# Stepwise swaps in a minibinder against a DUF1080 domain-containing protein

Target, a DUF1080 domain-containing protein: MQDSEKLSKTKPDFYVGPSGPDSTLPSTGYRYMRYENDDGTVNKFAPMTIQNKSAPTTYFGFEKYDTGIEARKAFQVKGPEIGPDANSKGSWSDARLRGEFDTLQLFENKEVQARVPYWKGDDVKTKLEPFAEAYPQYGEGGAVQLHADSRKIDFDNVDILPEK

Starting binder: MSEKEKELMDRVLKLAEEEDFDGILEEFKKNGLAEQAEITEEAAFNHLEEEGLLNGLPPEEVRKKMAKFSKTFLEINFETMVKQQ

Predicted starting complex, target first:
Amino acid sequence: MQDSEKLSKTKPDFYVGPSGPDSTLPSTGYRYMRYENDDGTVNKFAPMTIQNKSAPTTYFGFEKYDTGIEARKAFQVKGPEIGPDANSKGSWSDARLRGEFDTLQLFENKEVQARVPYWKGDDVKTKLEPFAEAYPQYGEGGAVQLHADSRKIDFDNVDILPEK
Amino acid sequence: MSEKEKELMDRVLKLAEEEDFDGILEEFKKNGLAEQAEITEEAAFNHLEEEGLLNGLPPEEVRKKMAKFSKTFLEINFETMVKQQ
């Protein structure tokens, strides 16, 4: 049975608690990473991630987006379309390198090694951001998200997405 | 990897665990791997920048976070970086 379908048919619960594996946790996760630098050159680390099918992983979600702009809008990530903004906060990425992974690897000793992120990229430690909403200037948001604290994640697939 | 490269990997991973980022870079440089030191430093800084973790942090805290990231980064990529010589 697919966890994503089960989740869509019950009260959605992407919350990951201390009790170990949750049968409503989707079985597949997606990590979106930088493929190109702002100047259009390929980011030097993207080939390494593609070759090793693995990366240190912070934010990830459960929805598969087919383009960089869709992923960025859903996670409210600054991307190539944002001009210089010296005072803006949040990560920058084109989100065009997508890693697909089995979420079972997040469990250790029946505990899930991921957390609901804090508000505004962990800048506000008193408020959680279980779905992207803190940076409405970067997109409509609504992506459910967790944070793996730079844990090593092994990907089943790494794909280069078109921008649009 | 060669035995020398495996020993180097063990040493830099230990330094990462000790949160000694400059020690990691020094170990690479002492072993003729200055380019790999630069790659590791750039990857760690890029990671913090992407995650919005650079704002307002003292330099020593930035270095500690870079070391923490580097443990995972090197576990994944050390062999690839060394074999590309």
């Amino acid at each position: 049975m697919q966890d994503s379908e089960k989740l869509s048919k019950t009260k959605p619960d992407f919350y990951v608690g201390p009790s170990g594996p949750d049968s409503t946790l989707p079985s597949t996760g997606y990590r979106y990473m930088r493929y190109e630098n702002d100047d259009g050159t390929v980011n030097k680390f993207a080939p390494m991630t593609i070759q090793n099918k693995s990366a240190p992983t912070t934010y990830f979600g459960f929805e598969k987006y087919d383009t960089g702009i869709e992923a960025r809008k859903a996670f409210q990530v600054k991307g190539p379309e944002i001009g210089p903004d010296a005072n803006s906060k949040g990560s920058w990425s084109d989100a065009r390198l997508r890693g697909e992974f089995d979420t079972l690897q997040l469990f250790e000793n029946k505990e899930v090694q991921a957390r609901v992120p804090y508000w505004k990229g962990d800048d506000v430690k008193t408020k959680l951001e279980p779905f992207a909403e803190a940076y409405p200037q970067y997109g409509e948001g609504g992506a459910v998200q967790l944070h793996a604290d730079s844990r090593k994640i092994d990907f089943d697939n790494v794909d280069i997405l078109p921008e649009k | 990897m060669s035995e020398k490269e495996k020993e180097l990997m063990d040493r830099v991973l230990k330094l990462a665990e000790e949160e000694d980022f400059d020690g990691i870079l020094e170990e690479f440089k002492k072993n003729g791997l200055a380019e790999q030191a630069e790659i590791t430093e750039e990857a760690a800084f890029n990671h913090l920048e992407e995650e919005g973790l650079l704002n307002g942090l003292p330099p020593e805290e930035v270095r500690k976070k870079m070391a923490k990231f580097s443990k995972t980064f090197l576990e994944i990529n050390f062999e690839t970086m060394v074999k590309q010589q």

All structures and binding effects described here were predicted by computation; none was measured in a laboratory.

## 1. T72S

Thr72, in helix 4 of the binder, lay against the target's Pro56 and Lys152 and hydrogen-bonded to its Ser150 backbone. With serine there, the modelled interaction got stronger, and this design became the running best. Ser72 kept those contacts and added a hydrogen bond to the backbone of Lys152. Removing the methyl group probably let the hydroxyl sit closer to this target strand.

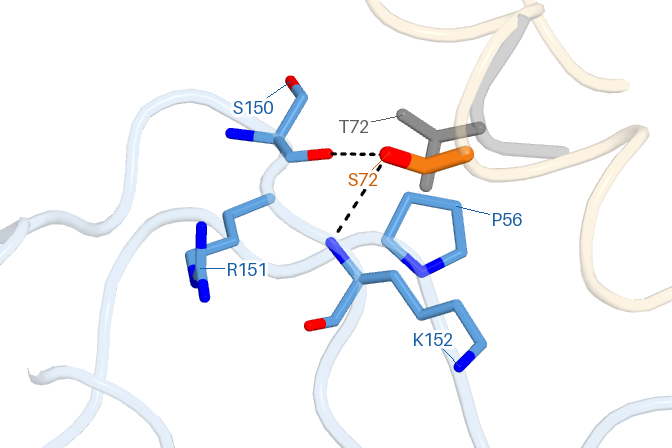
The T72S swap beside Pro56, Ser150, Arg151 and Lys152, with the old side chain in gray, the new one in orange and target residues in blue. These views use one predicted model apiece and draw its polar contacts as dashes; a bond that most other predictions lack is treated as absent in the text.

## 2. F69R and N77R

Both swaps fell in helix 4, where Phe69 rested on the target's Pro56, and Asn77 touched its Met48 and hydrogen-bonded to its Asn52. The pair was expected to reduce affinity greatly and was discarded. No reliable binding pose emerged. Long, charged side chains may suit these partly nonpolar sites poorly, but their separate effects could not be resolved.

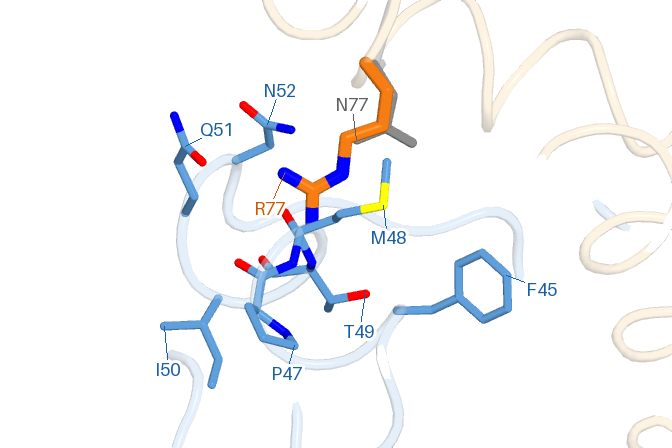
N77R, with the variant laid onto the earlier design's pose, near target Phe45, Met48, Gln51 and Asn52.

## 3. E42W

In helix 3, Glu42 formed a salt bridge with the target's Lys44 and leaned on both Lys44 and Phe45. Tryptophan left the modelled interaction about the same, so the running best stood. Trp42 contacted only Phe45, while the binder's Asn46 gained contacts with target Asn43 and Phe45, and its Glu50 bonded to the Arg34 backbone. These gains may have offset the lost salt bridge.

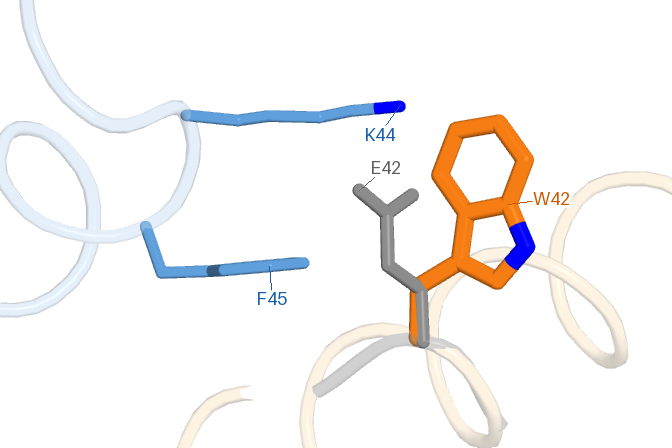
E42W beside target Lys44 and Phe45.

## 4. N46E and N77K

In the running best, Asn46 of helix 3 only grazed the target's Arg34 and Phe45, while Asn77 met its Met48 and Asn52. The modelled interaction got weaker with these swaps, and neither was kept. Glu46 made a salt bridge with Arg34, hydrogen-bonded to Asn43 and lay against Phe45. Lys77 still touched Met48 but no longer bonded to Asn52. That loss may have outweighed the gains, although neither swap was tested alone.

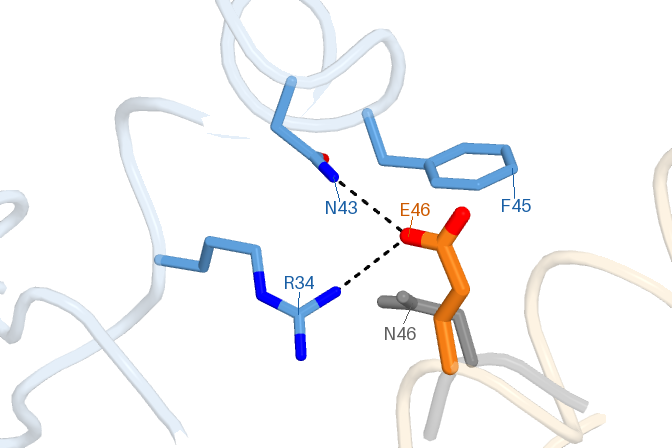
N46E with target Arg34, Asn43 and Phe45.

## 5. E50R

Glu50 of helix 3 made only marginal contact with the target's Ser91 and Trp92 in the running best. Arginine was expected to reduce affinity sharply and was rejected. Arg50 brought a positive charge close to the target's Arg31, making repulsion the likely cause. Elsewhere, the binder's His47 left Pro56, and its Ser72 lost the bond to the Lys152 backbone.

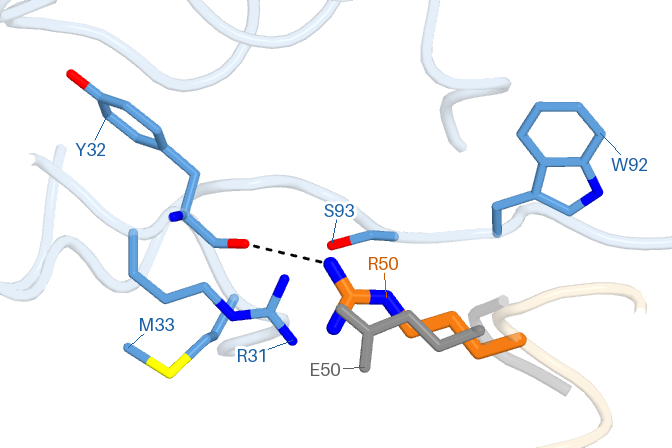
E50R among target Arg31, Tyr32, Met33, Trp92 and Ser93.

## 6. H47Y

His47, also in helix 3, sat against the target's Pro56 and hydrogen-bonded to its Ser150. Predicted affinity was essentially unchanged by tyrosine, and histidine was retained. Tyr47 preserved the bond to Ser150 and rested on Thr58 in place of Pro56. Either ring, carrying a polar group, could apparently fill this role.

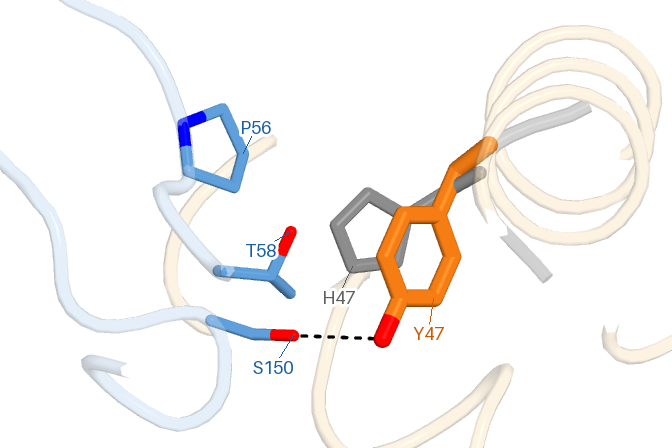
H47Y with target Pro56, Thr58 and Ser150.

## 7. F69W

This step enlarged the helix 4 ring that covered the target's Pro56. The modelled interaction got much weaker, and Phe69 stayed. Trp69 still reached Pro56, but the binder's His47 moved from Pro56 to Thr58 and lost its bond to Ser150, while its Lys68 parted from target Asp149. The bulkier indole probably crowded its neighbours.

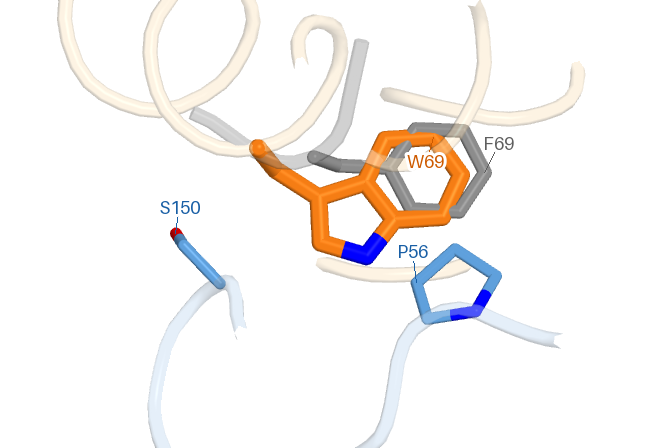
F69W next to target Pro56 and Ser150.

## 8. I39T

Ile39 of helix 3 just brushed the target's Phe45. Threonine made no appreciable difference to the modelled interaction and was not adopted. Thr39 hydrogen-bonded to target Lys44, and the binder's Asn46 settled against Phe45, but its Glu42 and His47 stopped packing against Lys44 and Pro56, respectively. Gains and losses seemed to cancel.

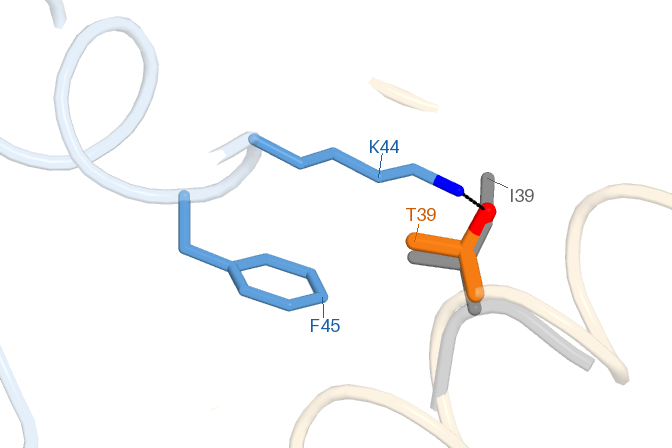
I39T near target Lys44 and Phe45.

## 9. F69E

Here an acidic side chain replaced the phenyl ring lying on the target's Pro56. The swap was expected to reduce affinity and was set aside. Glu69 hydrogen-bonded to target Ser150 but left Pro56, and the binder's Ser72 and Lys68 lost their links to the Lys152 backbone and Asp149, respectively. A polar bond apparently could not replace the fit of phenylalanine, which the larger tryptophan had also failed to match.

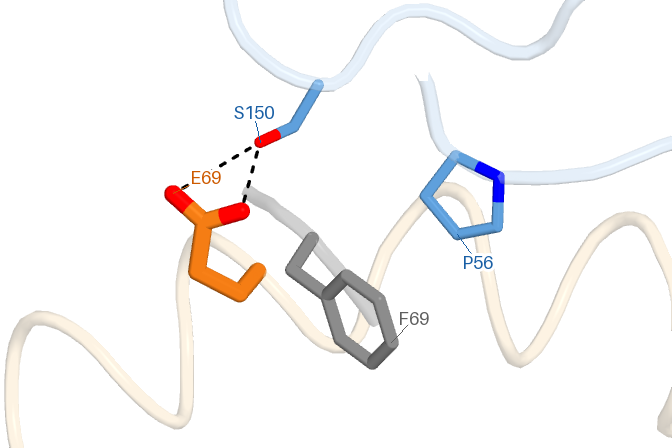
E69 introduced by the F69E swap, beside target Pro56 and Ser150.

## 10. E51M and I76V

Glu51 in helix 3 touched the target's Thr58, and Ile76 in helix 4 nestled among its Asn52, Ser54, Ala55, Pro56 and Lys152. Together, the swaps made the modelled interaction weaker, leaving the running best in place. The pose shifted: Met51 reached target Tyr59, Asp122 and His147, while Val76 kept the same neighbours as isoleucine and added a backbone hydrogen bond to Asn52. The binder's His47 and Ser72 both lost their bonds to Ser150. This may explain the decline, though it could not be assigned to either swap.

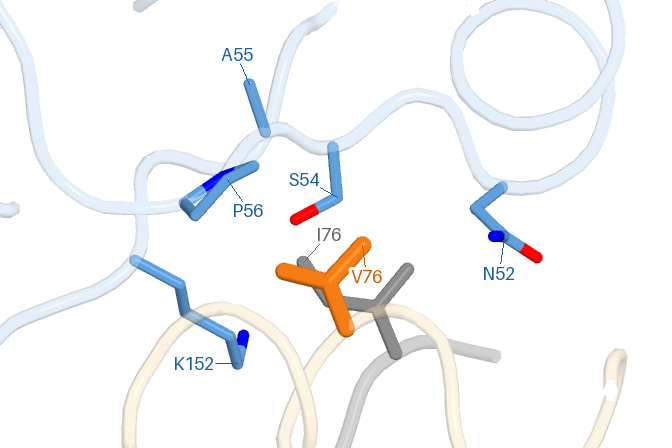
I76V surrounded by target Asn52, Ser54, Ala55, Pro56 and Lys152.

## 11. E50N

Glu50, in light contact with the target's Ser91 and Trp92, was exchanged for a shorter, neutral amide. The modelled interaction held about level, and the swap was not carried forward. Asn50 rested on Trp92, and the binder's Asn46 gained contact with target Phe45. A negative charge thus seemed dispensable here, suggesting that arginine had suffered from its positive charge or its size.

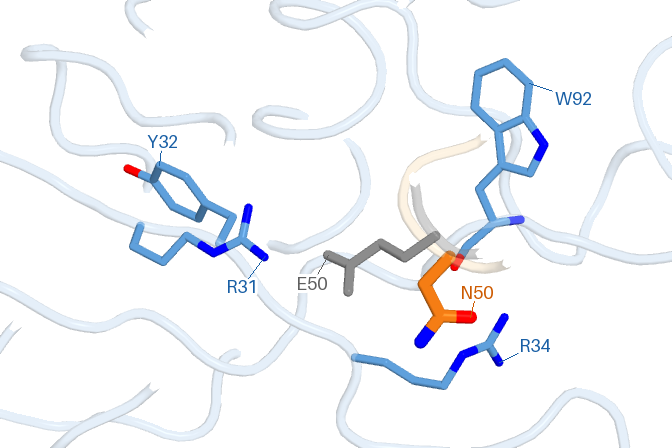
E50N with target Arg31, Tyr32, Arg34 and Trp92.

## 12. I76K

Lysine replaced Ile76, which occupied the patch formed by the target's Asn52, Ser54, Ala55, Pro56 and Lys152. A large reduction in affinity was expected, so isoleucine remained. The binder adopted a different pose, in which Lys76 scarcely reached target Asp149. The original site probably could not accommodate a charge against Ala55 and Pro56, especially with Lys152 alongside.

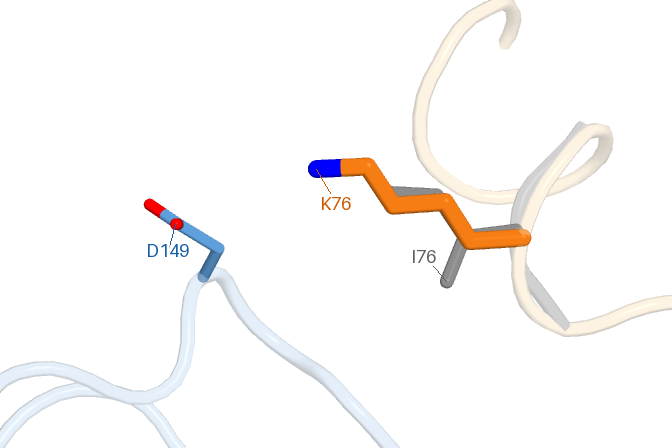
I76K near target Asp149, with the old binder laid onto the new pose.

## 13. E50F and F69G

These swaps put a ring at position 50, where glutamate skimmed the target's Ser91 and Trp92, and removed the one at position 69 that lay on its Pro56. The modelled interaction got far weaker, and both were dropped. The complex could not be placed with confidence. Glycine offers no side chain to cover Pro56 and tends to loosen helices, which would fit the earlier sensitivity of position 69, but Phe50 may also have contributed.

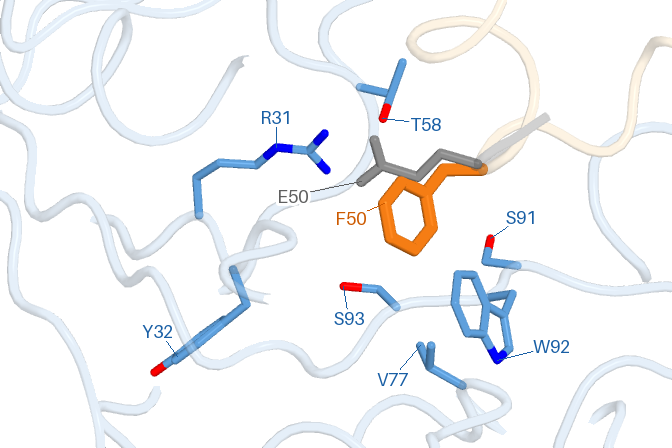
E50F, with the variant laid onto the earlier design's pose, near target Arg31, Thr58, Ser91 and Trp92.

## 14. E50G and F73R

Glu50 had the same slight contacts with target Ser91 and Trp92, while Phe73 of helix 4 lay against the target's Met48. This combination was expected to reduce affinity severely, and the running best was unchanged. Again there was no dependable pose. Arginine probably matched the nonpolar methionine poorly, and glycine may have destabilised helix 3; the step did not distinguish these possibilities.

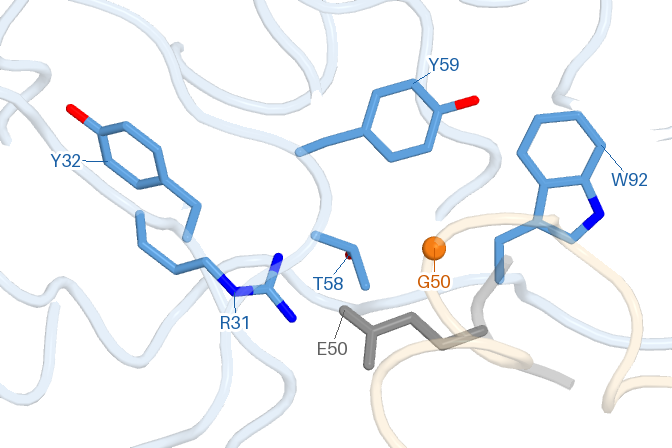
E50G with target Arg31, Tyr32, Thr58, Tyr59 and Trp92.

## 15. F28I and A43G

Phe28 in helix 2 had no consistent contact with the target, whereas Ala43 in helix 3 sat against its Phe45. The pair was expected to enhance affinity, and both swaps entered the running best. Ile28 likewise made no lasting contact, and Gly43 hardly touched Phe45. However, the binder's Asn46 now packed against Phe45 and hydrogen-bonded to Asn43, and its Glu50 reached Met33, although Lys68 left target Asp149. Helix 3 may have seated better through removal of the alanine methyl, repacking within the binder, or both.

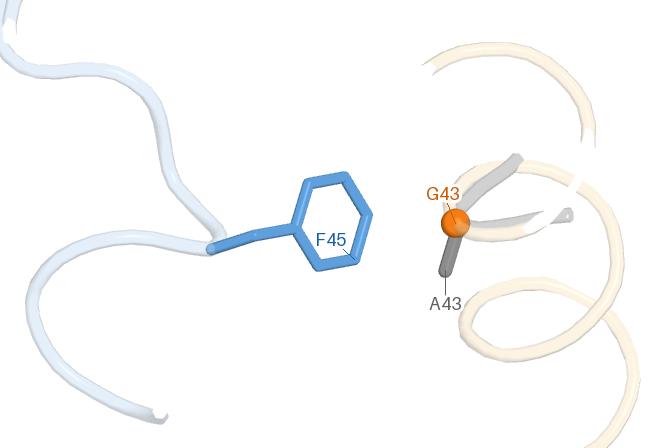
A43G beside target Phe45.

## 16. Q36F

Gln36 of helix 3 made no persistent contact with the target. With phenylalanine, the modelled interaction got much weaker, and glutamine was kept. Phe36 also lacked a steady partner on the target, so direct contacts did not explain the result. The binder's Asn46 and Glu50 lost the contacts gained in step 15, although Glu50 formed a salt bridge with target Arg34 and Lys68 returned to Asp149. The ring may have altered how helix 3 sat.

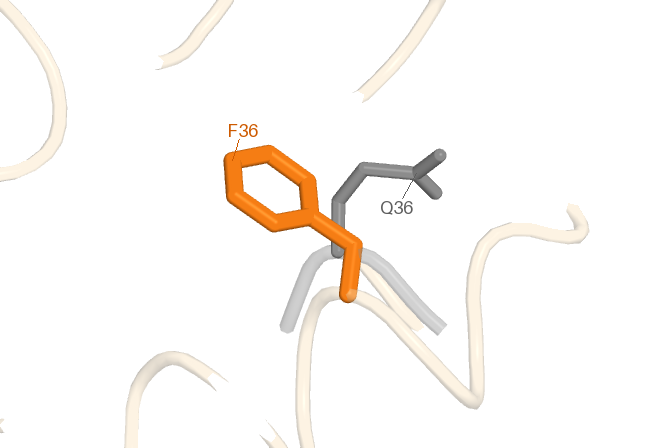
Q36F, with no target residue close enough to be drawn.

## 17. K29E and H47E

Lys29 in helix 2 had no stable partner on the target, while His47 now lay against its Pro56 and Thr58 and bonded to its Ser150. The two glutamates were expected to reduce affinity and were not retained. Glu29 made no steady contact. Glu47 traded the histidine's contacts for a salt bridge with target Arg31, and the binder's Asn46 lost hold of Arg34, Asn43 and Phe45. Since tyrosine had been tolerated, losing the ring and its Ser150 bond was a plausible cause, though an effect of K29E could not be excluded.

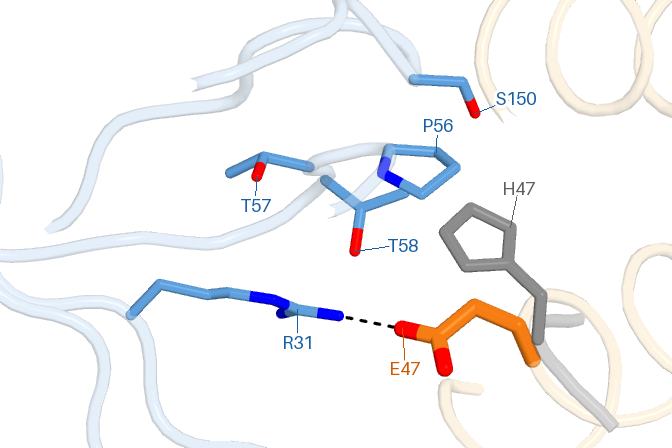
H47E among target Arg31, Pro56, Thr57, Thr58 and Ser150.

## The final design and what the target favors

The best design overall came from step 15 and carried F28I, A43G and T72S. Its modelled interaction was much stronger than that of the starting binder, and its interface was predicted with confidence.

Final binder: MSEKEKELMDRVLKLAEEEDFDGILEEIKKNGLAEQAEITEEGAFNHLEEEGLLNGLPPEEVRKKMAKFSKSFLEINFETMVKQQ

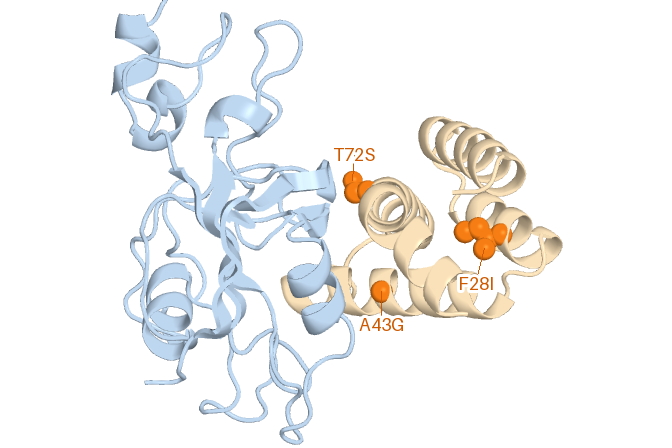
The whole final complex, with the target in pale blue, the binder in pale orange and side chains that differ from the start as orange spheres.

In helix 4, the predictions favored nonpolar side chains of the right size: Phe69 on the target's Pro56, Phe73 on its Phe45 and Met48, and Ile76 between its Asn52 and Lys152. Among these, a small hydroxyl at position 72 bonded to the backbone of target Ser150 and Lys152, and Asn77 bonded to target Asn52. Support for Phe73 and Asn77 came only from paired swaps.

In helix 3, the predictions favored a hydrogen-bonding ring, histidine or tyrosine, at position 47 facing target Ser150. Asn46 contacted the target's Arg34, Asn43 and Phe45, and the binder's Glu42, Glu49 and Glu51 paired with target Lys44, Arg34 and Arg31, respectively. Positions 39, 42 and 50 each tolerated a neutral replacement. Gly43 was favored in combination with Ile28, but was never tested alone.

The predictions argued against positive charge at binder positions 50 and 76, a larger ring or a charge at 69, and phenylalanine at 36. New salt bridges and hydrogen bonds did not improve predicted affinity when they came at the expense of existing contacts around the target's Pro56, Ser150 or Asn52.